Side-chain preferences of a minibinder against a grass 4a-hydroxytetrahydrobiopterin dehydratase

The target is a 4a-hydroxytetrahydrobiopterin dehydratase from the grass family, Poaceae. The site comprises a helical face of mixed hydrophobic and polar character, the edge of a neighbouring strand, and loops that present histidines and a tryptophan.

The target sequence is: MEGRTLLRDQAAPSASAPTGRSASQATGDEAAAKVELSKRSCVSCNSKDLQAMSEDSAKTLLEQVAGWEMKNEGGILKLHRAWKVKNFAKGLEFFQLVAAVAEEEGHHPDLHLVGWNNVKIDVWTHSVSGLTDNDFILAAKINELKLGELLSKKKATAQE

The starting design is a minibinder of 77 residues: EEEVEEELEEEEDDIGDENFAFRLMKRLFYFLRRKLRKRRRRKGSNRFRMTLRRRGNKLHLRVKRSNGESIDITASI

The binder's first helix lies against target Phe88, Ala89, Leu92, Gln96 and Trp116, while its fourth strand forms backbone hydrogen bonds with target Leu111, Leu113 and Gly115. All structures and effects described here come from computation, not experiment. Each variant is made from the template, meaning the best binder so far, and is compared with it.

The first variant has isoleucine in place of Met25, lysine in place of Leu36 and valine in place of Ile73. The net prediction is far poorer binding. In the template, Met25 rests on target Phe88 and Leu92, Ile73 meets target Phe95 and Leu111, and Leu36 grazes target Glu103. Shorter side chains at 25 and 73 may underfill the interface, but the variant cannot be placed reliably and the cause remains uncertain.

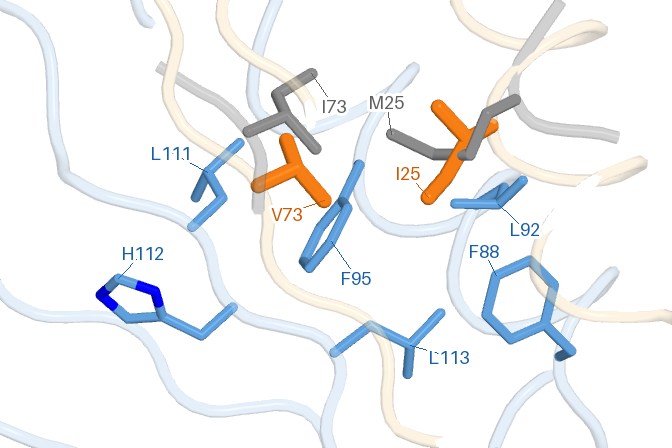
Valine for Ile73 and isoleucine for Met25, overlaid on the template's pose, with old side chains gray, new ones orange, and target residues, including Phe88, Leu92, Phe95 and Leu111, blue. In every panel, a dashed line is a polar contact in that particular model; a bond that most other predictions lack is treated as absent in the text.

With asparagine in place of Asp72 and valine in place of Ala75, the modelled hold on the target is firmer than the template's. Asparagine removes a negative charge beside target Asp110 and keeps the backbone bond to target Leu111. Valine retains alanine's contact with target Phe88 and also reaches Leu113, although binder Met25 loses Phe88. Either reduced repulsion or fuller packing could be responsible, and both replacements are carried forward.

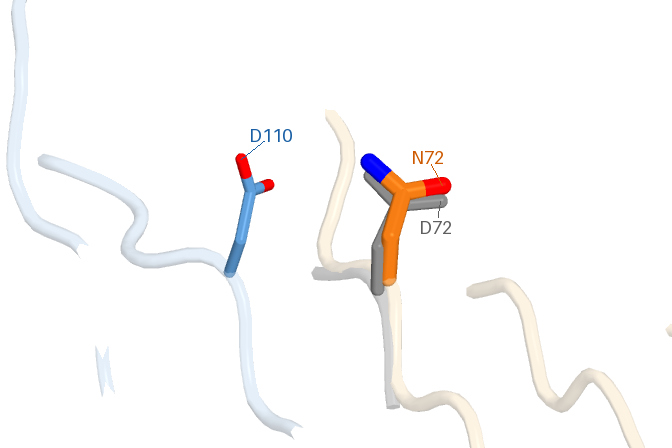
Asparagine in place of Asp72, beside target Asp110.

For serine in place of Ala21 and leucine in place of Val75, predicted affinity goes down sharply. Both original residues touch target Phe88, with Ala21 also against target Trp116 and Val75 against target Leu113. No dependable arrangement emerges for the variant. A hydroxyl may be poorly satisfied among aromatic rings, or leucine may crowd the space that valine fills.

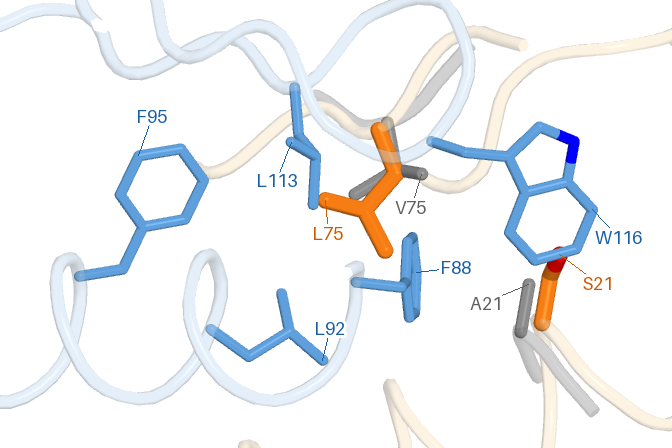
Leucine for Val75 and serine for Ala21, overlaid on the template's pose near target Phe88, Leu113 and Trp116.

After alanine is put in place of Asp17 and proline in place of Val75, computed affinity is much lower. Asp17 only brushes target Trp116 in the template, whereas Val75 sits against target Phe88 and Leu113. The new contacts cannot be assigned with confidence. Proline is the likelier cause, since it lacks an amide hydrogen and tends to distort strands.

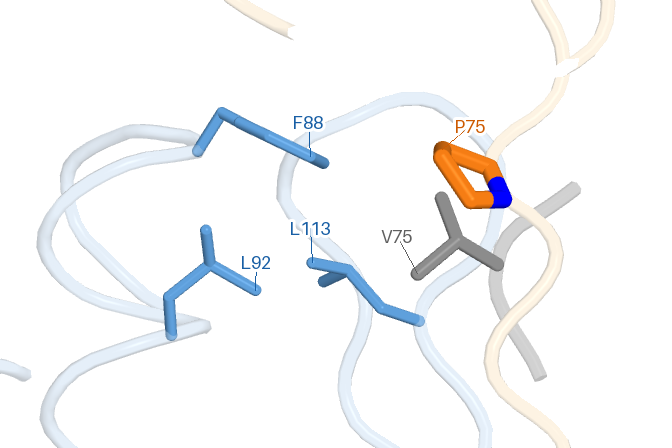
Proline in place of Val75, with target Phe88, Leu92 and Leu113.

Relative to the template, methionine in place of Ile71 with leucine in place of Ile77 is predicted to favor complex formation strongly. Ile71 has no persistent partner in this template, but the longer, flexible methionine reaches target Ala99, His108 and Pro109. Position 77 stays on target Trp116, and binder Arg39 gains contact with target Glu104. The new packing points to methionine, though its effect is not isolated. Both replacements enter the template.

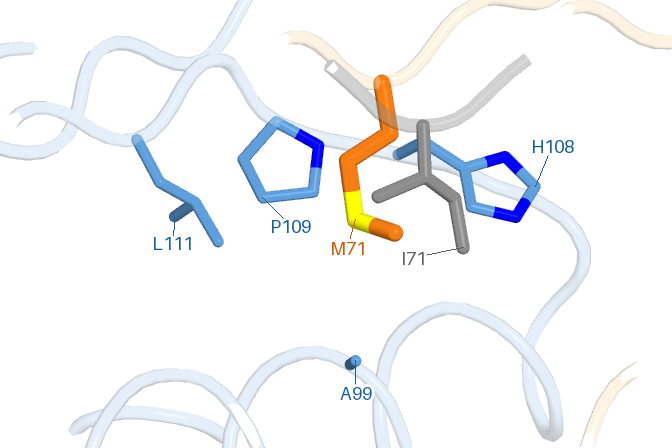
Methionine in place of Ile71, with target Ala99, His108, Pro109 and Leu111.

Methionine in place of Ile73 with tyrosine in place of Leu77 leaves predicted binding essentially unaffected. Position 73 still meets target Phe95 and Leu111, and position 77 still meets target Trp116, suggesting that both accept other sizeable side chains. Binder Leu28 gains target Phe95, while Asn72 loses a hydrogen bond that it makes to target Asp110 in the template. Neither replacement is kept.

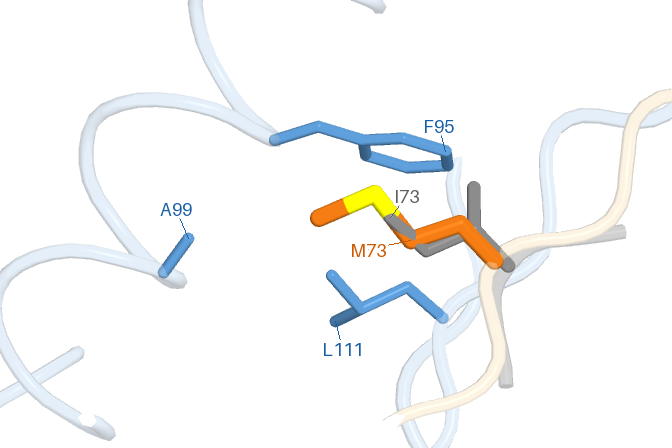
Methionine in place of Ile73, with target Phe95, Ala99 and Leu111.

Judged against the template, a variant with isoleucine in place of Leu24 and valine in place of Ile73 has a looser predicted hold. Position 24 keeps target Phe88 but shifts from Ala89 to Leu92, and valine covers target Phe95 and Leu111 with less bulk. New contacts from binder Arg65 to target His108 and binder Val75 to target Leu113 do not compensate. Branching near the helix backbone at 24, thinner packing at 73, or both may be unfavorable.

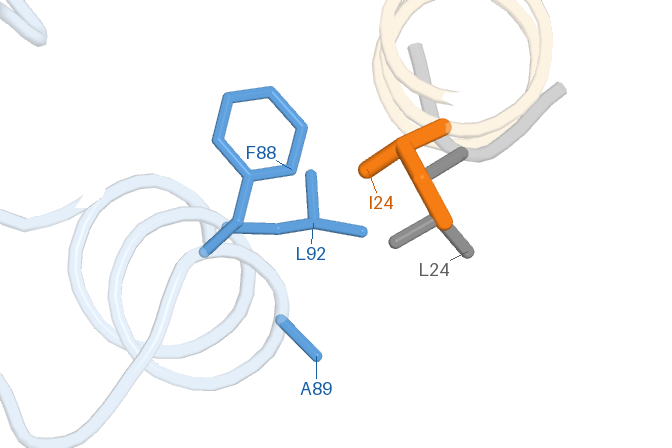
Isoleucine in place of Leu24, with target Phe88, Ala89 and Leu92.

With leucine in place of Lys35, predicted affinity goes up. Lysine scarcely reaches target Ala100, whereas leucine settles against target Ala99 and Glu103, and binder Leu28 gains target Phe95. Because the replacement is made alone, the gain belongs to it. A nonpolar side chain probably suits the alanine methyl group and the aliphatic stem of the glutamate. Leu35 joins the template.

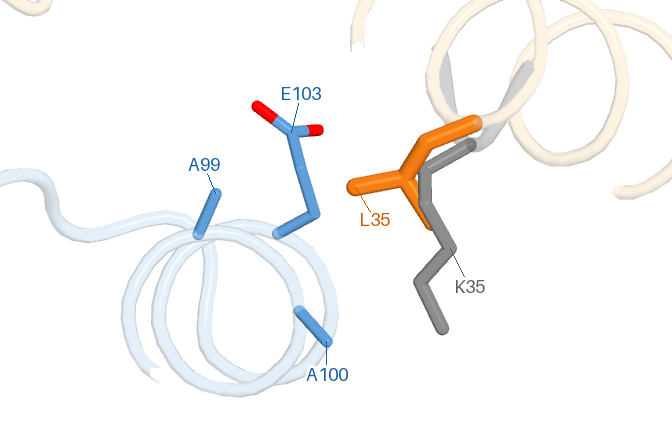
Leucine in place of Lys35, with the earlier binder overlaid on the new pose near target Ala99, Ala100 and Glu103.

With tryptophan in place of Phe20, threonine in place of Glu69 and glycine in place of Ser76, expected affinity is lower. Tryptophan keeps target Trp116 and adds Phe88, and binder Val75 gains target Leu113. Threonine, however, gives up glutamate's hydrogen bond to target His108 and its contact with target Cys45, while glycine loses the backbone bond to target Gly115. Binder Thr74 also loses its bond to target His112, and Leu77 leaves target Trp116, which suggests a loosened strand.

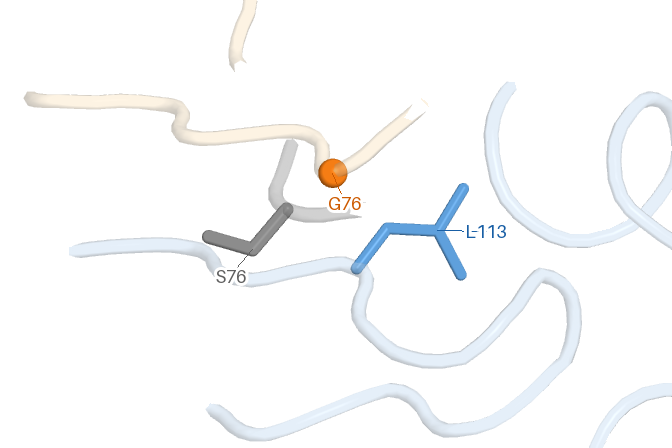
Glycine in place of Ser76, beside target Leu113.

Aspartate in place of Glu7, isoleucine in place of Leu8 and leucine in place of Ala21 together are predicted to disfavor complex formation. Positions 7 and 8 have no lasting contact with the target before or after. Leu21 touches target Phe88 and Trp116 as alanine does, so its bulk may displace the helix. Consistent with a shift, binder Met71 loses target Ala99, while Leu24 gains target Leu92 and Asn72 a backbone hydrogen bond to target Asp110.

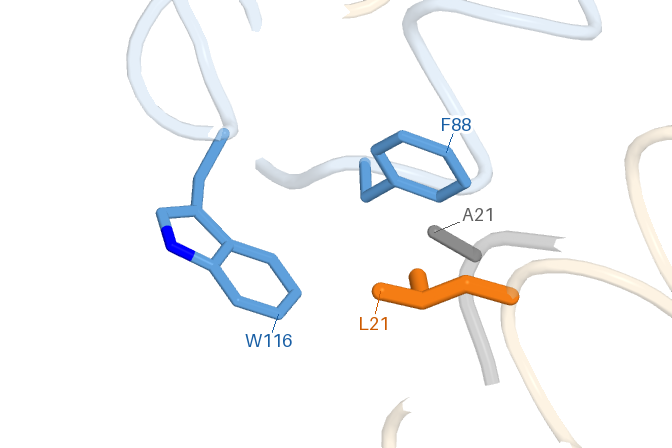
Leucine in place of Ala21, with target Phe88 and Trp116.

For tyrosine in place of Leu8 and valine in place of Leu24, the computed result is poorer binding. Position 8 still does not engage the target, though an effect on the binder's fold is possible. Val24 keeps target Phe88 and trades Ala89 for Leu92, just as isoleucine does. The recurrence suggests that beta-branched residues fit this helical position badly.

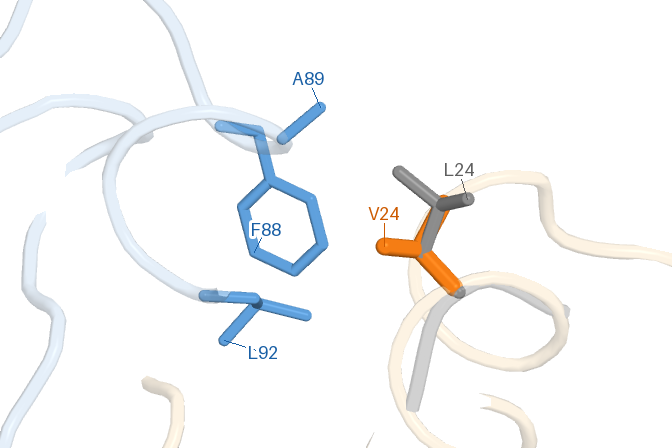
Valine in place of Leu24, with target Phe88, Ala89 and Leu92.

Phenylalanine in place of both Arg42 and Leu77 gives a modelled hold neither firmer nor looser than the template's. Arg42 has only marginal contact with target Glu104, and phenylalanine there finds no regular partner. At 77 the ring lies on target Trp116 as leucine does, with no evident benefit from aromaticity. The template stands.

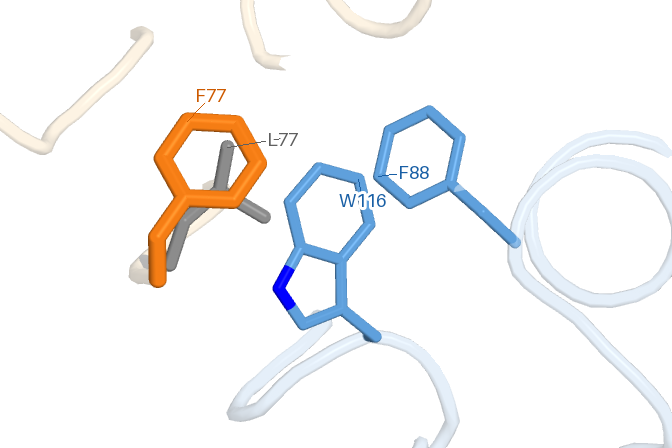
Phenylalanine in place of Leu77, with target Phe88 and Trp116.

With methionine in place of Leu24, predicted affinity stays about the same. Methionine preserves leucine's contacts with target Phe88 and Ala89. Like leucine, it is unbranched at the beta carbon and sits comfortably in a helix, which may explain the tolerance. Leucine is retained.

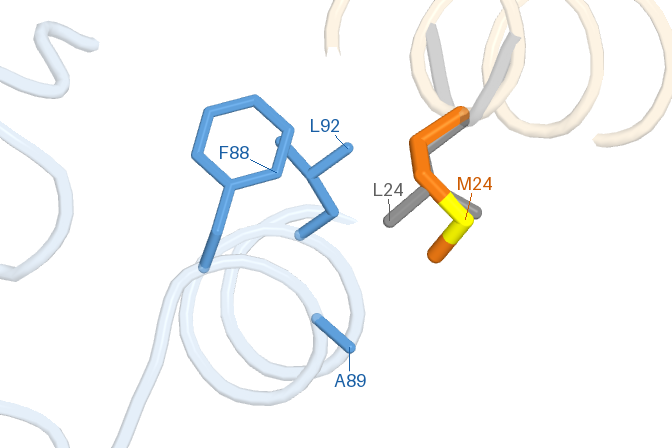
Methionine in place of Leu24, with target Phe88, Ala89 and Leu92.

After tyrosine is put in place of Phe20, lysine in place of Arg65 and glutamine in place of Ser70, computed affinity is higher. Tyrosine remains on target Trp116, and lysine maintains the salt bridge to target Glu103. Serine only skims target His108, whereas the longer glutamine reaches target His126. Binder Glu69 also gains hydrogen bonds to target His107 and the backbone of His108. Closer engagement of these histidines plausibly explains the gain, but no replacement is isolated, and all three are carried forward.

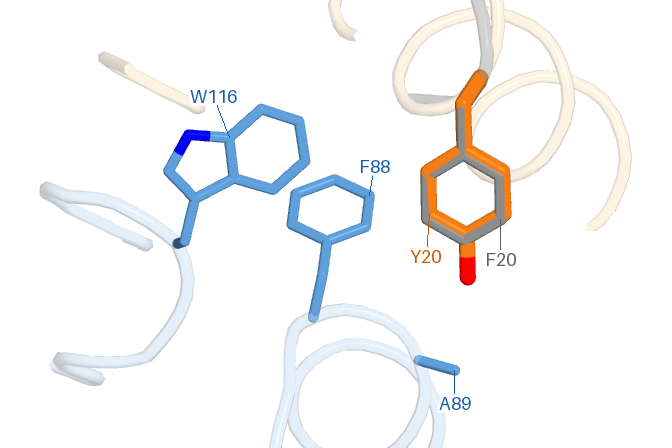
Tyrosine in place of Phe20, with target Phe88, Ala89 and Trp116.

Relative to this template, methionine in place of Leu24, alanine in place of Phe31 and glutamate in place of Ser76 are predicted to leave complex formation about unchanged. Methionine again keeps target Phe88 and Ala89, and glutamate keeps the backbone bonds to target Leu113 and Gly115. Alanine largely surrenders the ring's contact with target Gln96, but binder Leu28 now meets that residue and may compensate. The variant is not adopted.

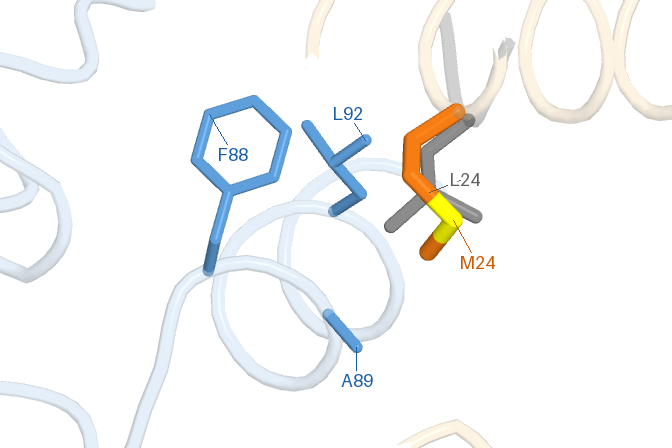
Methionine in place of Leu24 in this variant, near target Phe88, Ala89 and Leu92.

Asparagine in place of Asp17 with phenylalanine in place of Tyr20 has little net effect on predicted binding. Position 17 stays against target Trp116, while the ring at 20 moves from target Trp116 to Phe88. Neither the charge nor the hydroxyl appears essential, and the template is unchanged.

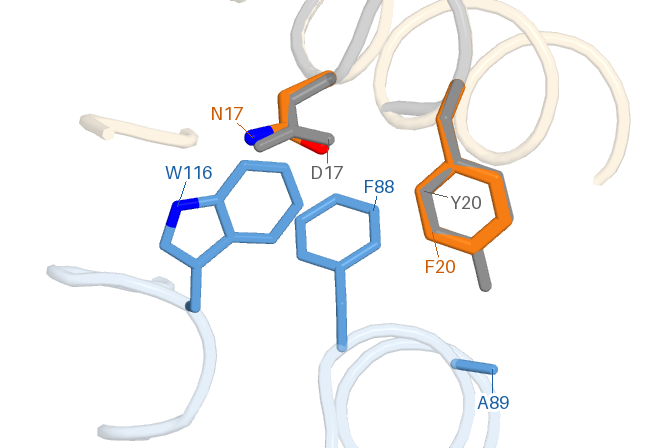
Phenylalanine for Tyr20 and asparagine for Asp17, with target Phe88, Ala89 and Trp116.

The best design overall thus carries Tyr20, Leu35, Lys65, Gln70, Met71, Asn72, Val75 and Leu77. Its interface is modelled with confidence, and it is predicted to bind far better than the starting design.

Its sequence is: EEEVEEELEEEEDDIGDENYAFRLMKRLFYFLRRLLRKRRRRKGSNRFRMTLRRRGNKLHLRVKKSNGEQMNITVSL

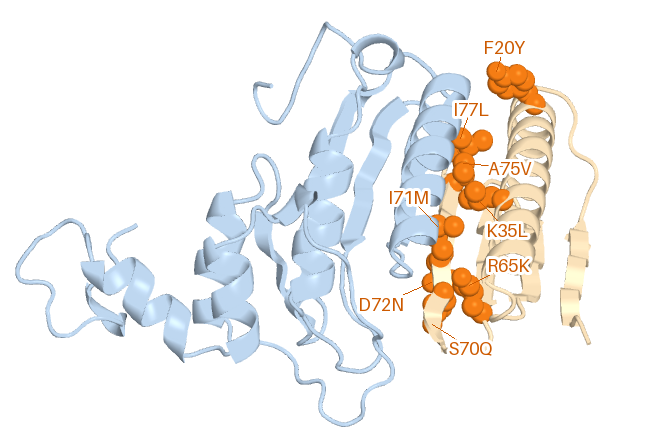
The final complex, with the target pale blue, the binder pale orange and side chains that differ from the start as orange spheres.

The predictions favor a binder that pairs a strand with the target from Leu111 to Gly115 and covers the adjacent hydrophobic face with a helix. Along the binder strand, they favor methionine at 71, a neutral residue at 72 beside target Asp110, isoleucine or methionine at 73, valine at 75, and a large hydrophobic or aromatic residue at 77 against target Trp116. Long polar side chains at 69 and 70 suit the target's histidines, and a positive charge at 65 complements target Glu103.

On the binder helix, they favor an aromatic ring at 20, alanine at 21, leucine or methionine at 24 and leucine at 35, the only gain traced to a single replacement. The features to avoid are inferred from combined replacements and are therefore less certain: serine or leucine at 21, beta-branching at 24 or 25, shortened side chains at 69 or 73, leucine at 75, and proline or glycine within the pairing strand.